Designing a nanobody against an anti-sigma factor antagonist

An arginine stands out at this site on an anti-sigma factor antagonist from Streptosporangiaceae. It sits on a helix directly beside an aspartate, so an approaching binder meets opposite charges side by side. The site also takes in small, mostly nonpolar helix residues and a neighboring strand.

Target sequence: MDEFTVDLDRHGDIVVIRLHGELDLRTAPTLRDCLAVALSQLDAPIVVVDASRLTFCDSSGVSVLLSGYGLAKAAGGHLALSCVGGRLTRVLEVTGLISHFQIFPTTHEALAELR

Starting nanobody (VHH): EVQLLESGGGLVQPGGSLRLSCAASGRTSGDYSMAWFRQAPGKERELVSEIDVLGNINYADSVKGRFTISRDNSKNTLYLQMNSLKPEDTAVYYCNAGGFTGDRWRSYWGQGTLVTVSS

Structure prediction before any mutation:
Amino acid sequence: MDEFTVDLDRHGDIVVIRLHGELDLRTAPTLRDCLAVALSQLDAPIVVVDASRLTFCDSSGVSVLLSGYGLAKAAGGHLALSCVGGRLTRVLEVTGLISHFQIFPTTHEALAELR
Amino acid sequence: EVQLLESGGGLVQPGGSLRLSCAASGRTSGDYSMAWFRQAPGKERELVSEIDVLGNINYADSVKGRFTISRDNSKNTLYLQMNSLKPEDTAVYYCNAGGFTGDRWRSYWGQGTLVTVSS
Repeated sequence: MDEFTVDLDRHGDIVVIRLHGELDLRTAPTLRDCLAVALSQLDAPIVVVDASRLTFCDSSGVSVLLSGYGLAKAAGGHLALSCVGGRLTRVLEVTGLISHFQIFPTTHEALAELR
Repeated sequence: EVQLLESGGGLVQPGGSLRLSCAASGRTSGDYSMAWFRQAPGKERELVSEIDVLGNINYADSVKGRFTISRDNSKNTLYLQMNSLKPEDTAVYYCNAGGFTGDRWRSYWGQGTLVTVSS
């Protein structure tokens, strides 16, 4: 059974990608594929990855987020994070990537700013 | 919904070959990935090979050079050509597909096909 799930939700021209469960070496390919599909369907895509239900994340997970950021920028868009909990914050700090991402306390704030 | 049906498993001697097939039916919302996994007795299920949503192909190190994954979109069928088989390849092989069904990414699994490599 798949412990990790991803939901896609559109708010105007912004796509919210909601993560549930653990993002690690086992589940990172799922998120990679989700982001690839979501980003390919939009011109100049703006994506918010909502981490409110993310219970675990390691460097494999951060690597996928960074790759998704690169894909969004290459397509003329953007990728931001919202609801970043302590575990993801810690991994971003250790990897030196905390300032790489635009991070919002809530998805509502992300949607308001990026519209 | 996606339904997956594997075939092609069986008993083979070391050094032999088998070709696994996975017929897929049903629909997804957009592009999807397909993969082969295997589970040996007493071990966790492991990825053998995949074709991701962008069409990139990946192999586990233990099968590189011996196994070839391919996909026939006209028949909606995934294949795994397994050459130079070893006893360590003995496992139940599962077909897997991943894609959006509506707004949720879902993973679909076949029932599995047994491959036994023994003298």

All structures here are generated by modelling, and every effect on binding is predicted from them rather than measured. Numbering is sequential along each chain and follows no antibody scheme. Residues belong to the binder unless marked as the target's.

At the start, CDR2 faces the helix: Glu50 forms a salt bridge with target Arg32, while Val53 and Leu54 lie against the helix surface. CDR3 spans helix and strand through Phe100, Asp103, Arg104 and Trp105. Each design mutates the best sequence so far, the incumbent, and is compared with it.

1. Glu50→Tyr + Asp52→Glu + Phe100→Tyr + Asp103→Trp ranks worse than the starting nanobody. Tyrosine cannot replace the salt bridge from Glu50 to target Arg32, and Glu52 retains a negative charge at a position near target Asp33. Phe100 and Asp103, which both lie against target Leu8, become larger. The design cannot be placed reliably on the target, so its contacts are unknown, and no single mutation can be blamed.

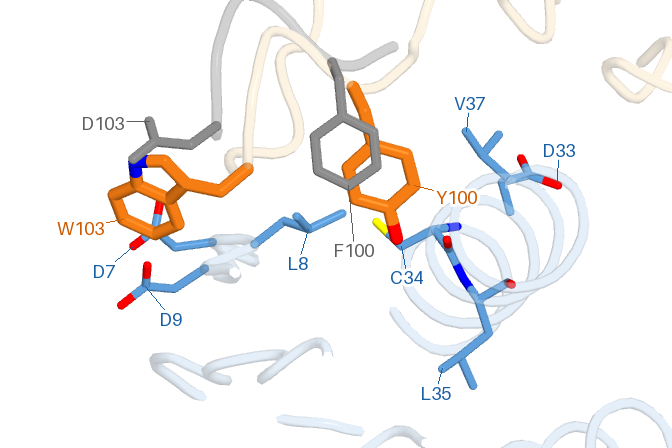
Phe100→Tyr and Asp103→Trp are laid onto the earlier pose near target Leu8, Cys34 and Val37, with old side chains gray, new ones orange and target residues blue. Here and below, any dashes link polar atoms that lie close in one sampled model; only those that persist from model to model count as bonds in the text.

2. Phe100→Met is predicted to weaken binding. In the incumbent, this CDR3 ring rests against target Leu8 on the strand and target Cys34 and Val37 on the helix. No dependable pose emerges with methionine. It is also hydrophobic, but a flexible chain probably fills this space less well than a flat, rigid ring.

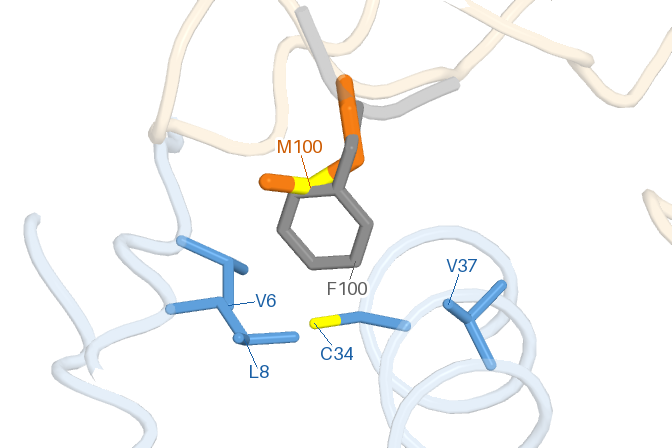
Phe100→Met is shown with target Val6, Leu8, Cys34 and Val37.

3. Leu54→Phe is expected to give a weaker binder. Leu54 in CDR2 sits against target Ala36, whereas the mutant's placement is uncertain. Alanine presents only a methyl group above the helix backbone, so there may be little room here for an aromatic ring.

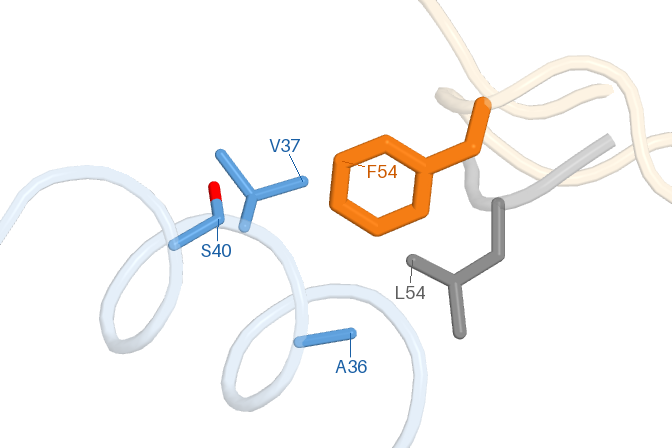
Leu54→Phe appears beside target Ala36, Val37 and Ser40.

4. Ser107→Lys ranks far better and becomes the incumbent. Serine at this CDR3 position has no consistent target contact, and lysine only grazes target Thr30. A longer side chain may help by reaching the helix, but so light a touch does not explain so large a gain.

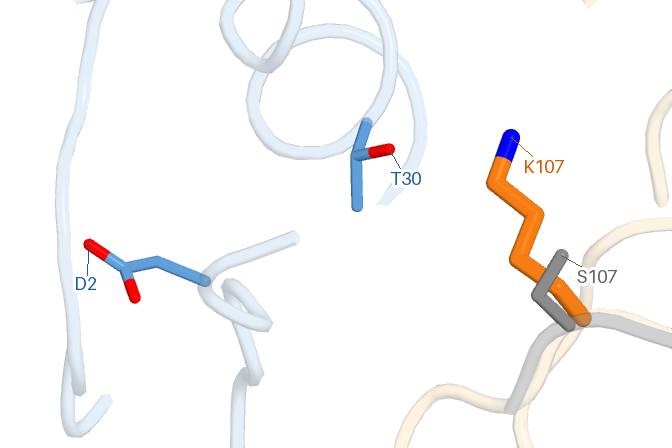
Ser107→Lys is drawn with target Asp2 and Thr30.

5. Ser33→Val + Glu50→Met + Asp52→Ser + Leu54→His is predicted to be strongly deleterious. In the current incumbent, Ser33 of CDR1 hydrogen-bonds to target Asp33, Glu50 and Asp52 form salt bridges with target Arg32, and Leu54 meets target Ala36. The mutant has no trustworthy pose. Stripping away the arginine's acidic partners is a plausible cause, though the mutations cannot be separated.

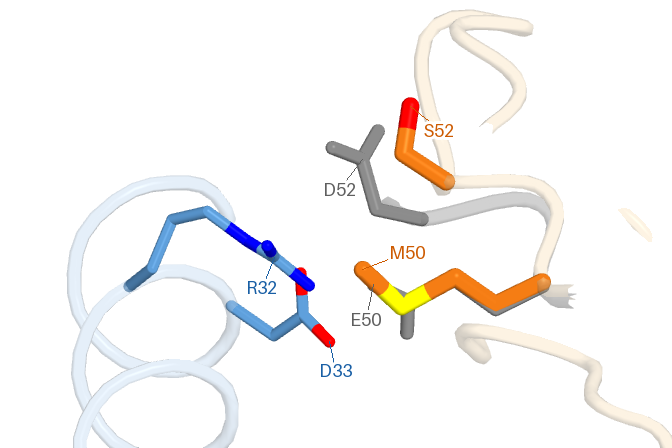
Glu50→Met and Asp52→Ser are overlaid on the earlier pose beside target Arg32 and Asp33.

6. Asp52→Gly is predicted to strengthen binding and is carried forward. Asp52 leans on target Arg32 and pairs with its charge, but also lies close to the negative target Asp33. Glycine only brushes these residues. Relief of that repulsion may outweigh the lost salt bridge, particularly with Glu50 still available to the arginine; extra backbone freedom could also help.

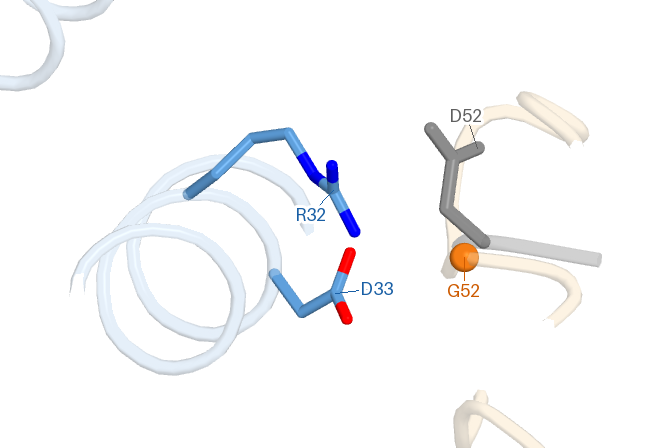
Asp52→Gly is shown next to target Arg32 and Asp33.

7. Ser33→Ala + Leu54→Ala + Asn56→Glu + Asp103→Thr ranks better, and all four mutations are kept. Where Asn56 scarcely reaches target Arg32, Glu56 forms a salt bridge, although it too lies near target Asp33. Ala33 touches that aspartate as lightly as Ser33 does in design 6, and Ala54 eases away from target Ala36. Thr103 keeps the backbone hydrogen bond to target Leu8 without the earlier packing, and Trp105 loses its packing against target Val37. The new salt bridge may offset these losses, but its contribution is not isolated.

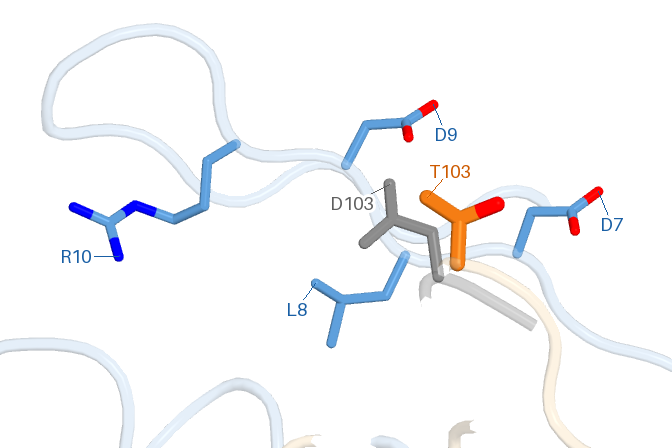
Asp103→Thr is seen alongside target Asp7, Leu8, Asp9 and Arg10.

8. Arg104→Phe is expected to make a much weaker binder. Arg104 in CDR3 forms a salt bridge with target Asp7 on the strand, and with phenylalanine the complex has no well-defined arrangement. An uncharged ring cannot pair with a carboxylate, which suggests that this salt bridge helps hold the loop in place.

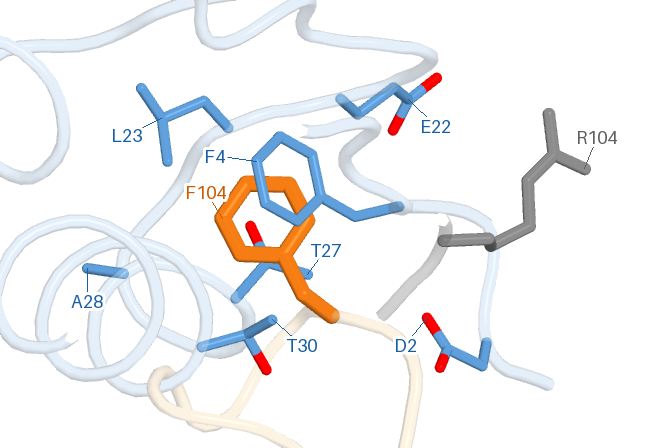
Arg104→Phe is laid onto the earlier pose, with target Phe4, Glu22, Leu23 and Thr30 among the residues drawn.

9. Gly30→Glu + Gly52→Leu + Val53→Ala + Arg104→Ser ranks far worse. Gly30 has no lasting target contact, but Val53 lies across target Asp33, Ala36 and Val37, with its backbone hydrogen-bonded to the aspartate. Alanine offers less packing surface, leucine adds bulk beside target Arg32, and serine cannot form the salt bridge to target Asp7. Without a reliable pose, any of these remains a possible cause.

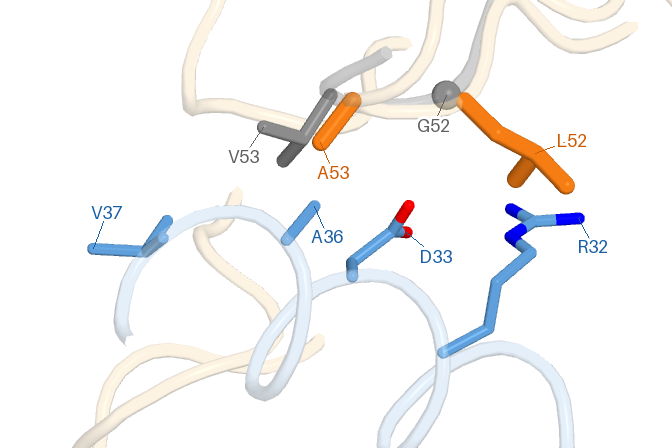
Val53→Ala and Gly52→Leu are superimposed on the earlier pose near target Arg32, Asp33, Ala36 and Val37.

10. Ala54→Val is predicted to be deleterious. Either side chain just skims target Ala36, and Glu56 even gains packing against target Arg32, so the contacts do not account for the decline. Taken with design 3, the result suggests that added bulk at position 54 is unhelpful.

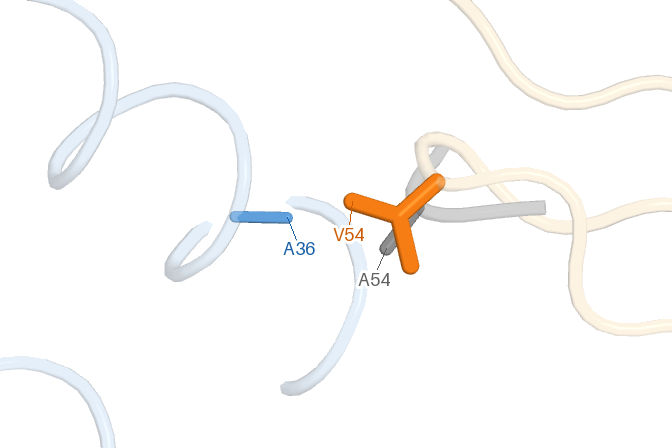
Ala54→Val is shown opposite target Ala36.

11. Thr28→Ile + Ser29→Pro + Asp31→Lys + Gly99→Met is predicted to be beneficial and takes over as the incumbent. In CDR1, Ser29 and Asp31 make glancing contact with target Val37; after mutation, Pro29 has no regular partner and Lys31 rests against target Ser40. Positions 28 and 99 make no consistent target contact before or after. The gain could come from the lysine or from changes in loop shape, and this design cannot distinguish them.

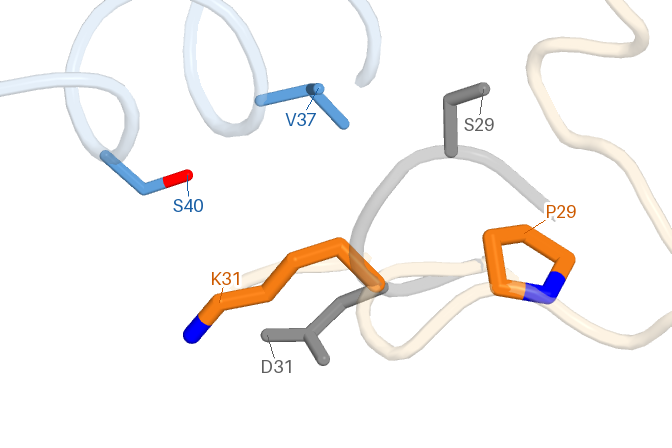
Asp31→Lys and Ser29→Pro appear with target Val37 and Ser40.

12. With Phe100→Trp, binding is predicted to weaken sharply. Phe100 now nestles among target Val6, Leu8, Cys34 and Val37, a hydrophobic pocket between strand and helix. The tryptophan design cannot be positioned with confidence. Its larger ring system probably does not fit, and together with the methionine result this points to shape mattering as well as hydrophobicity.

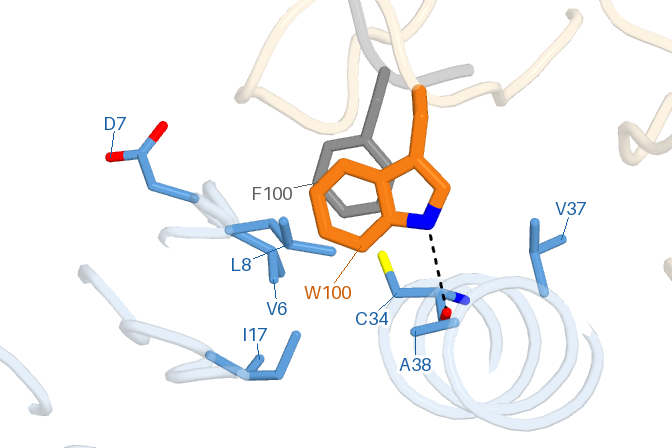
Phe100→Trp is drawn with target Val6, Leu8, Ile17, Cys34 and Val37.

13. Lys31→Tyr + Ala33→Gly + Val53→Tyr + Arg104→Thr ranks far worse. The mutations replace the lysine that meets target Ser40, remove a methyl group near target Asp33, put a large ring where valine fits against the helix, and take away the charged partner of target Asp7. The new contacts are unresolved. Losing Arg104 fits the pattern of design 8, although crowding at position 53 may contribute.

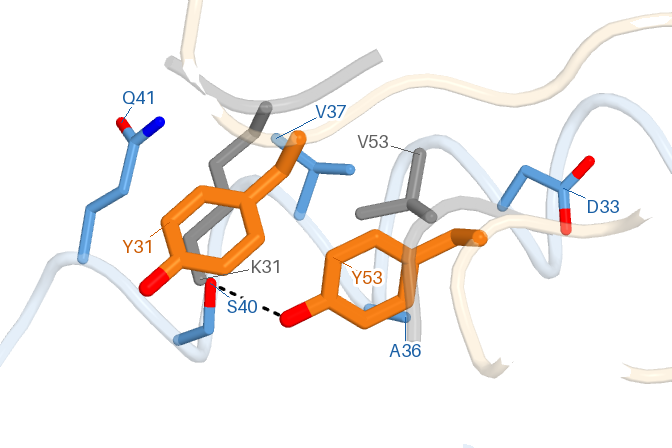
Val53→Tyr and Lys31→Tyr are shown with target Asp33, Ala36, Val37 and Ser40.

14. Glu50→Leu + Gly52→Pro + Arg104→Lys + Lys107→Arg is expected to be a far weaker binder. In the incumbent, Glu50 pairs with target Arg32, Arg104 pairs with target Asp7, and Lys107 now hydrogen-bonds to target Thr30. No convincing pose is found for the mutant. The CDR3 swaps preserve charge, while leucine removes an acid and proline constrains the CDR2 backbone. Whether lysine alone could serve at position 104 remains open.

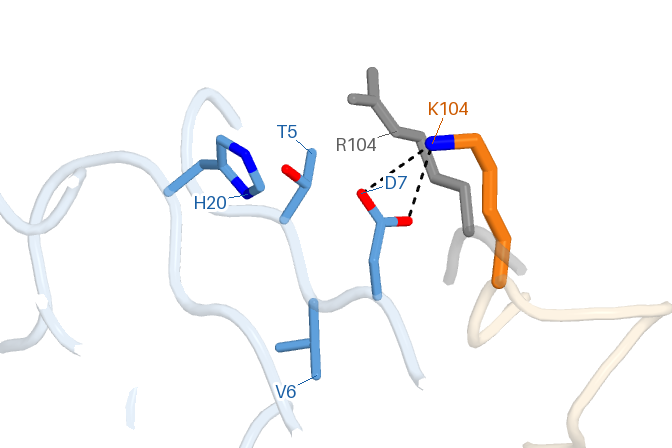
Arg104→Lys appears near target Thr5, Val6, Asp7 and His20.

15. Lys107→Gln is predicted to be neutral, so lysine stays. The hydrogen bond to target Thr30 gives way to a faint contact at no evident cost. Neither that bond nor the positive charge seems essential here. What lysine and glutamine share, and the original serine lacks, is a long side chain behind the polar tip.

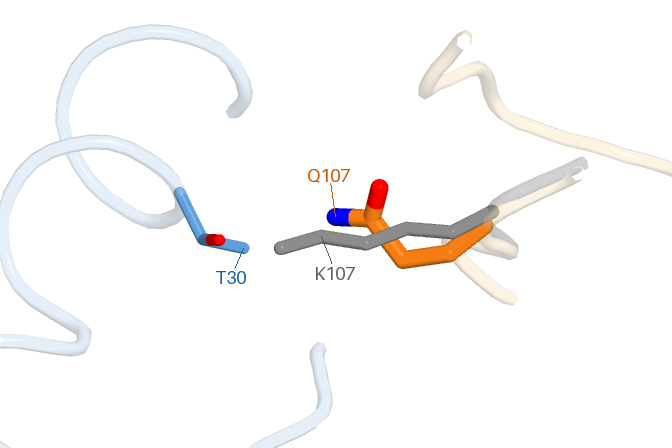
Lys107→Gln is shown beside target Thr30.

16. Thr103→Ile ranks about level with the incumbent and is not adopted. Isoleucine keeps the backbone hydrogen bond to target Leu8 and adds packing against target Asp7, while Trp105 loses its backbone hydrogen bond to target Thr5. These changes may cancel. Aspartate, threonine and isoleucine all support the bond to target Leu8, as suits an interaction between main chains.

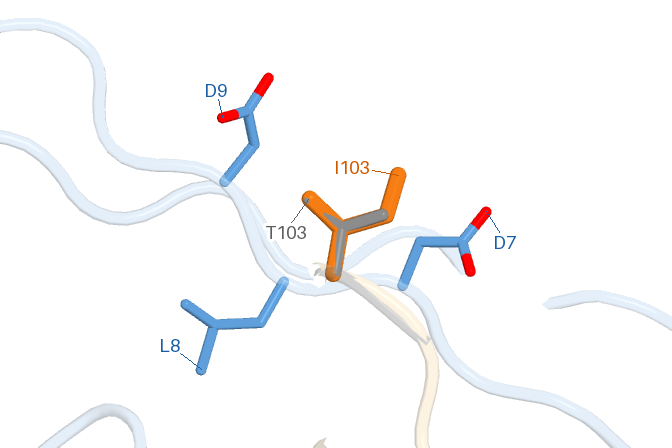
Thr103→Ile is drawn alongside target Asp7, Leu8 and Asp9.

17. Phe100→Tyr, this time alone, is predicted to be strongly deleterious. The ring still meets target Leu8, Cys34 and Val37 but no longer packs against target Val6. Tyrosine gains a hydrogen bond to the backbone of target Cys34, and Ala33 settles against target Asp33. These additions evidently do not compensate, perhaps because burying a hydroxyl in a snug nonpolar pocket strips it of water and displaces the ring.

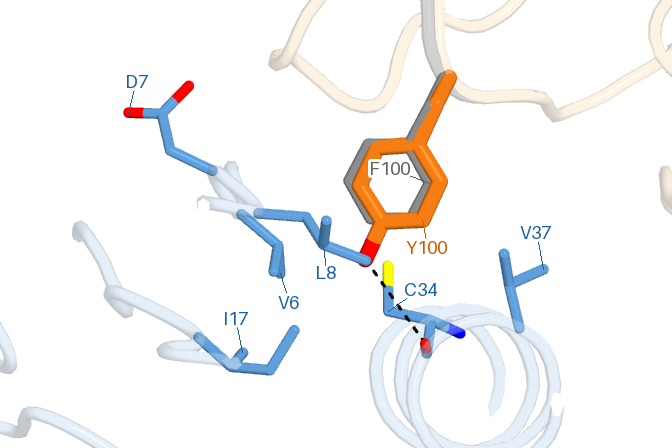
Phe100→Tyr is seen with target Val6, Leu8, Ile17, Cys34 and Val37.

18. Lys31→Arg + Glu56→Asp + Phe100→Tyr + Trp105→Glu ranks far worse. Trp105 lies against target Thr30, Asp33 and Cys34 while its backbone bonds to target Thr5 and Val6. Glutamate removes that broad ring and could bring a negative charge near target Asp33. Asp56 has less reach toward target Arg32, and Arg31 alters the partner of target Ser40. The pose is uncertain, and because Tyr100 is already unfavorable alone, the cost of losing tryptophan cannot be judged.

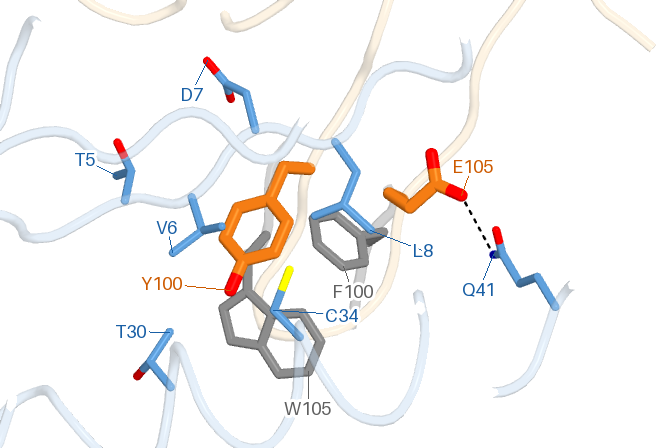
Phe100→Tyr and Trp105→Glu are shown with target Thr5, Val6, Leu8, Thr30 and Cys34.

The best overall is design 11, which accumulates the mutations of designs 4, 6, 7 and 11. It ranks far better than the starting nanobody, and its interface is predicted with confidence.

Final sequence: EVQLLESGGGLVQPGGSLRLSCAASGRIPGKYAMAWFRQAPGKERELVSEIGVAGEINYADSVKGRFTISRDNSKNTLYLQMNSLKPEDTAVYYCNAGMFTGTRWRKYWGQGTLVTVSS

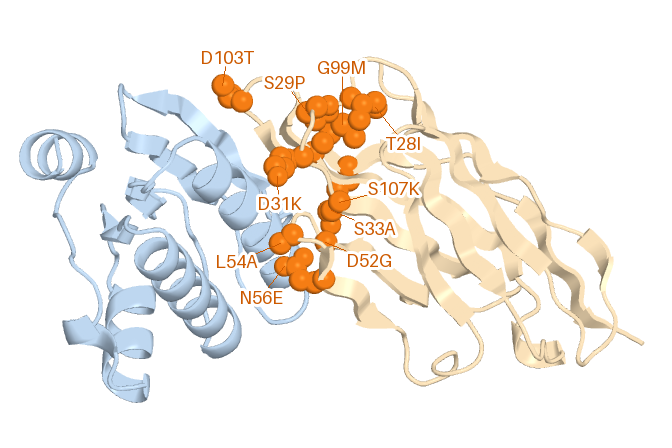
The whole final complex shows the target in pale blue and the binder in pale orange, with side chains that differ from the start as orange spheres.

The predictions favor a binder whose CDR3 engages strand and helix together. Position 100 calls for phenylalanine in the pocket formed by target Val6, Leu8, Cys34 and Val37; methionine ranks worse, and tryptophan and tyrosine far worse. Arginine is favored at 104, opposite target Asp7, though only its replacement by phenylalanine is tested alone. Positions 103 and 105 bond to the strand through their backbones, with threonine or isoleucine acceptable at 103 and tryptophan at 105 also covering the helix. A long polar residue, lysine or glutamine, suits 107.

Along the helix, the favored design places Glu50 and Glu56 against target Arg32, Val53 across target Asp33, Ala36 and Val37, and Lys31 on target Ser40, although none of these is tested singly. Single mutations favor glycine over aspartate at 52 and alanine over valine at 54. The predictions thus argue against an acid at 52 beside target Asp33, extra bulk at 54, loss of the positive partner for target Asp7, and a larger or more polar ring at 100, even one that adds a hydrogen bond.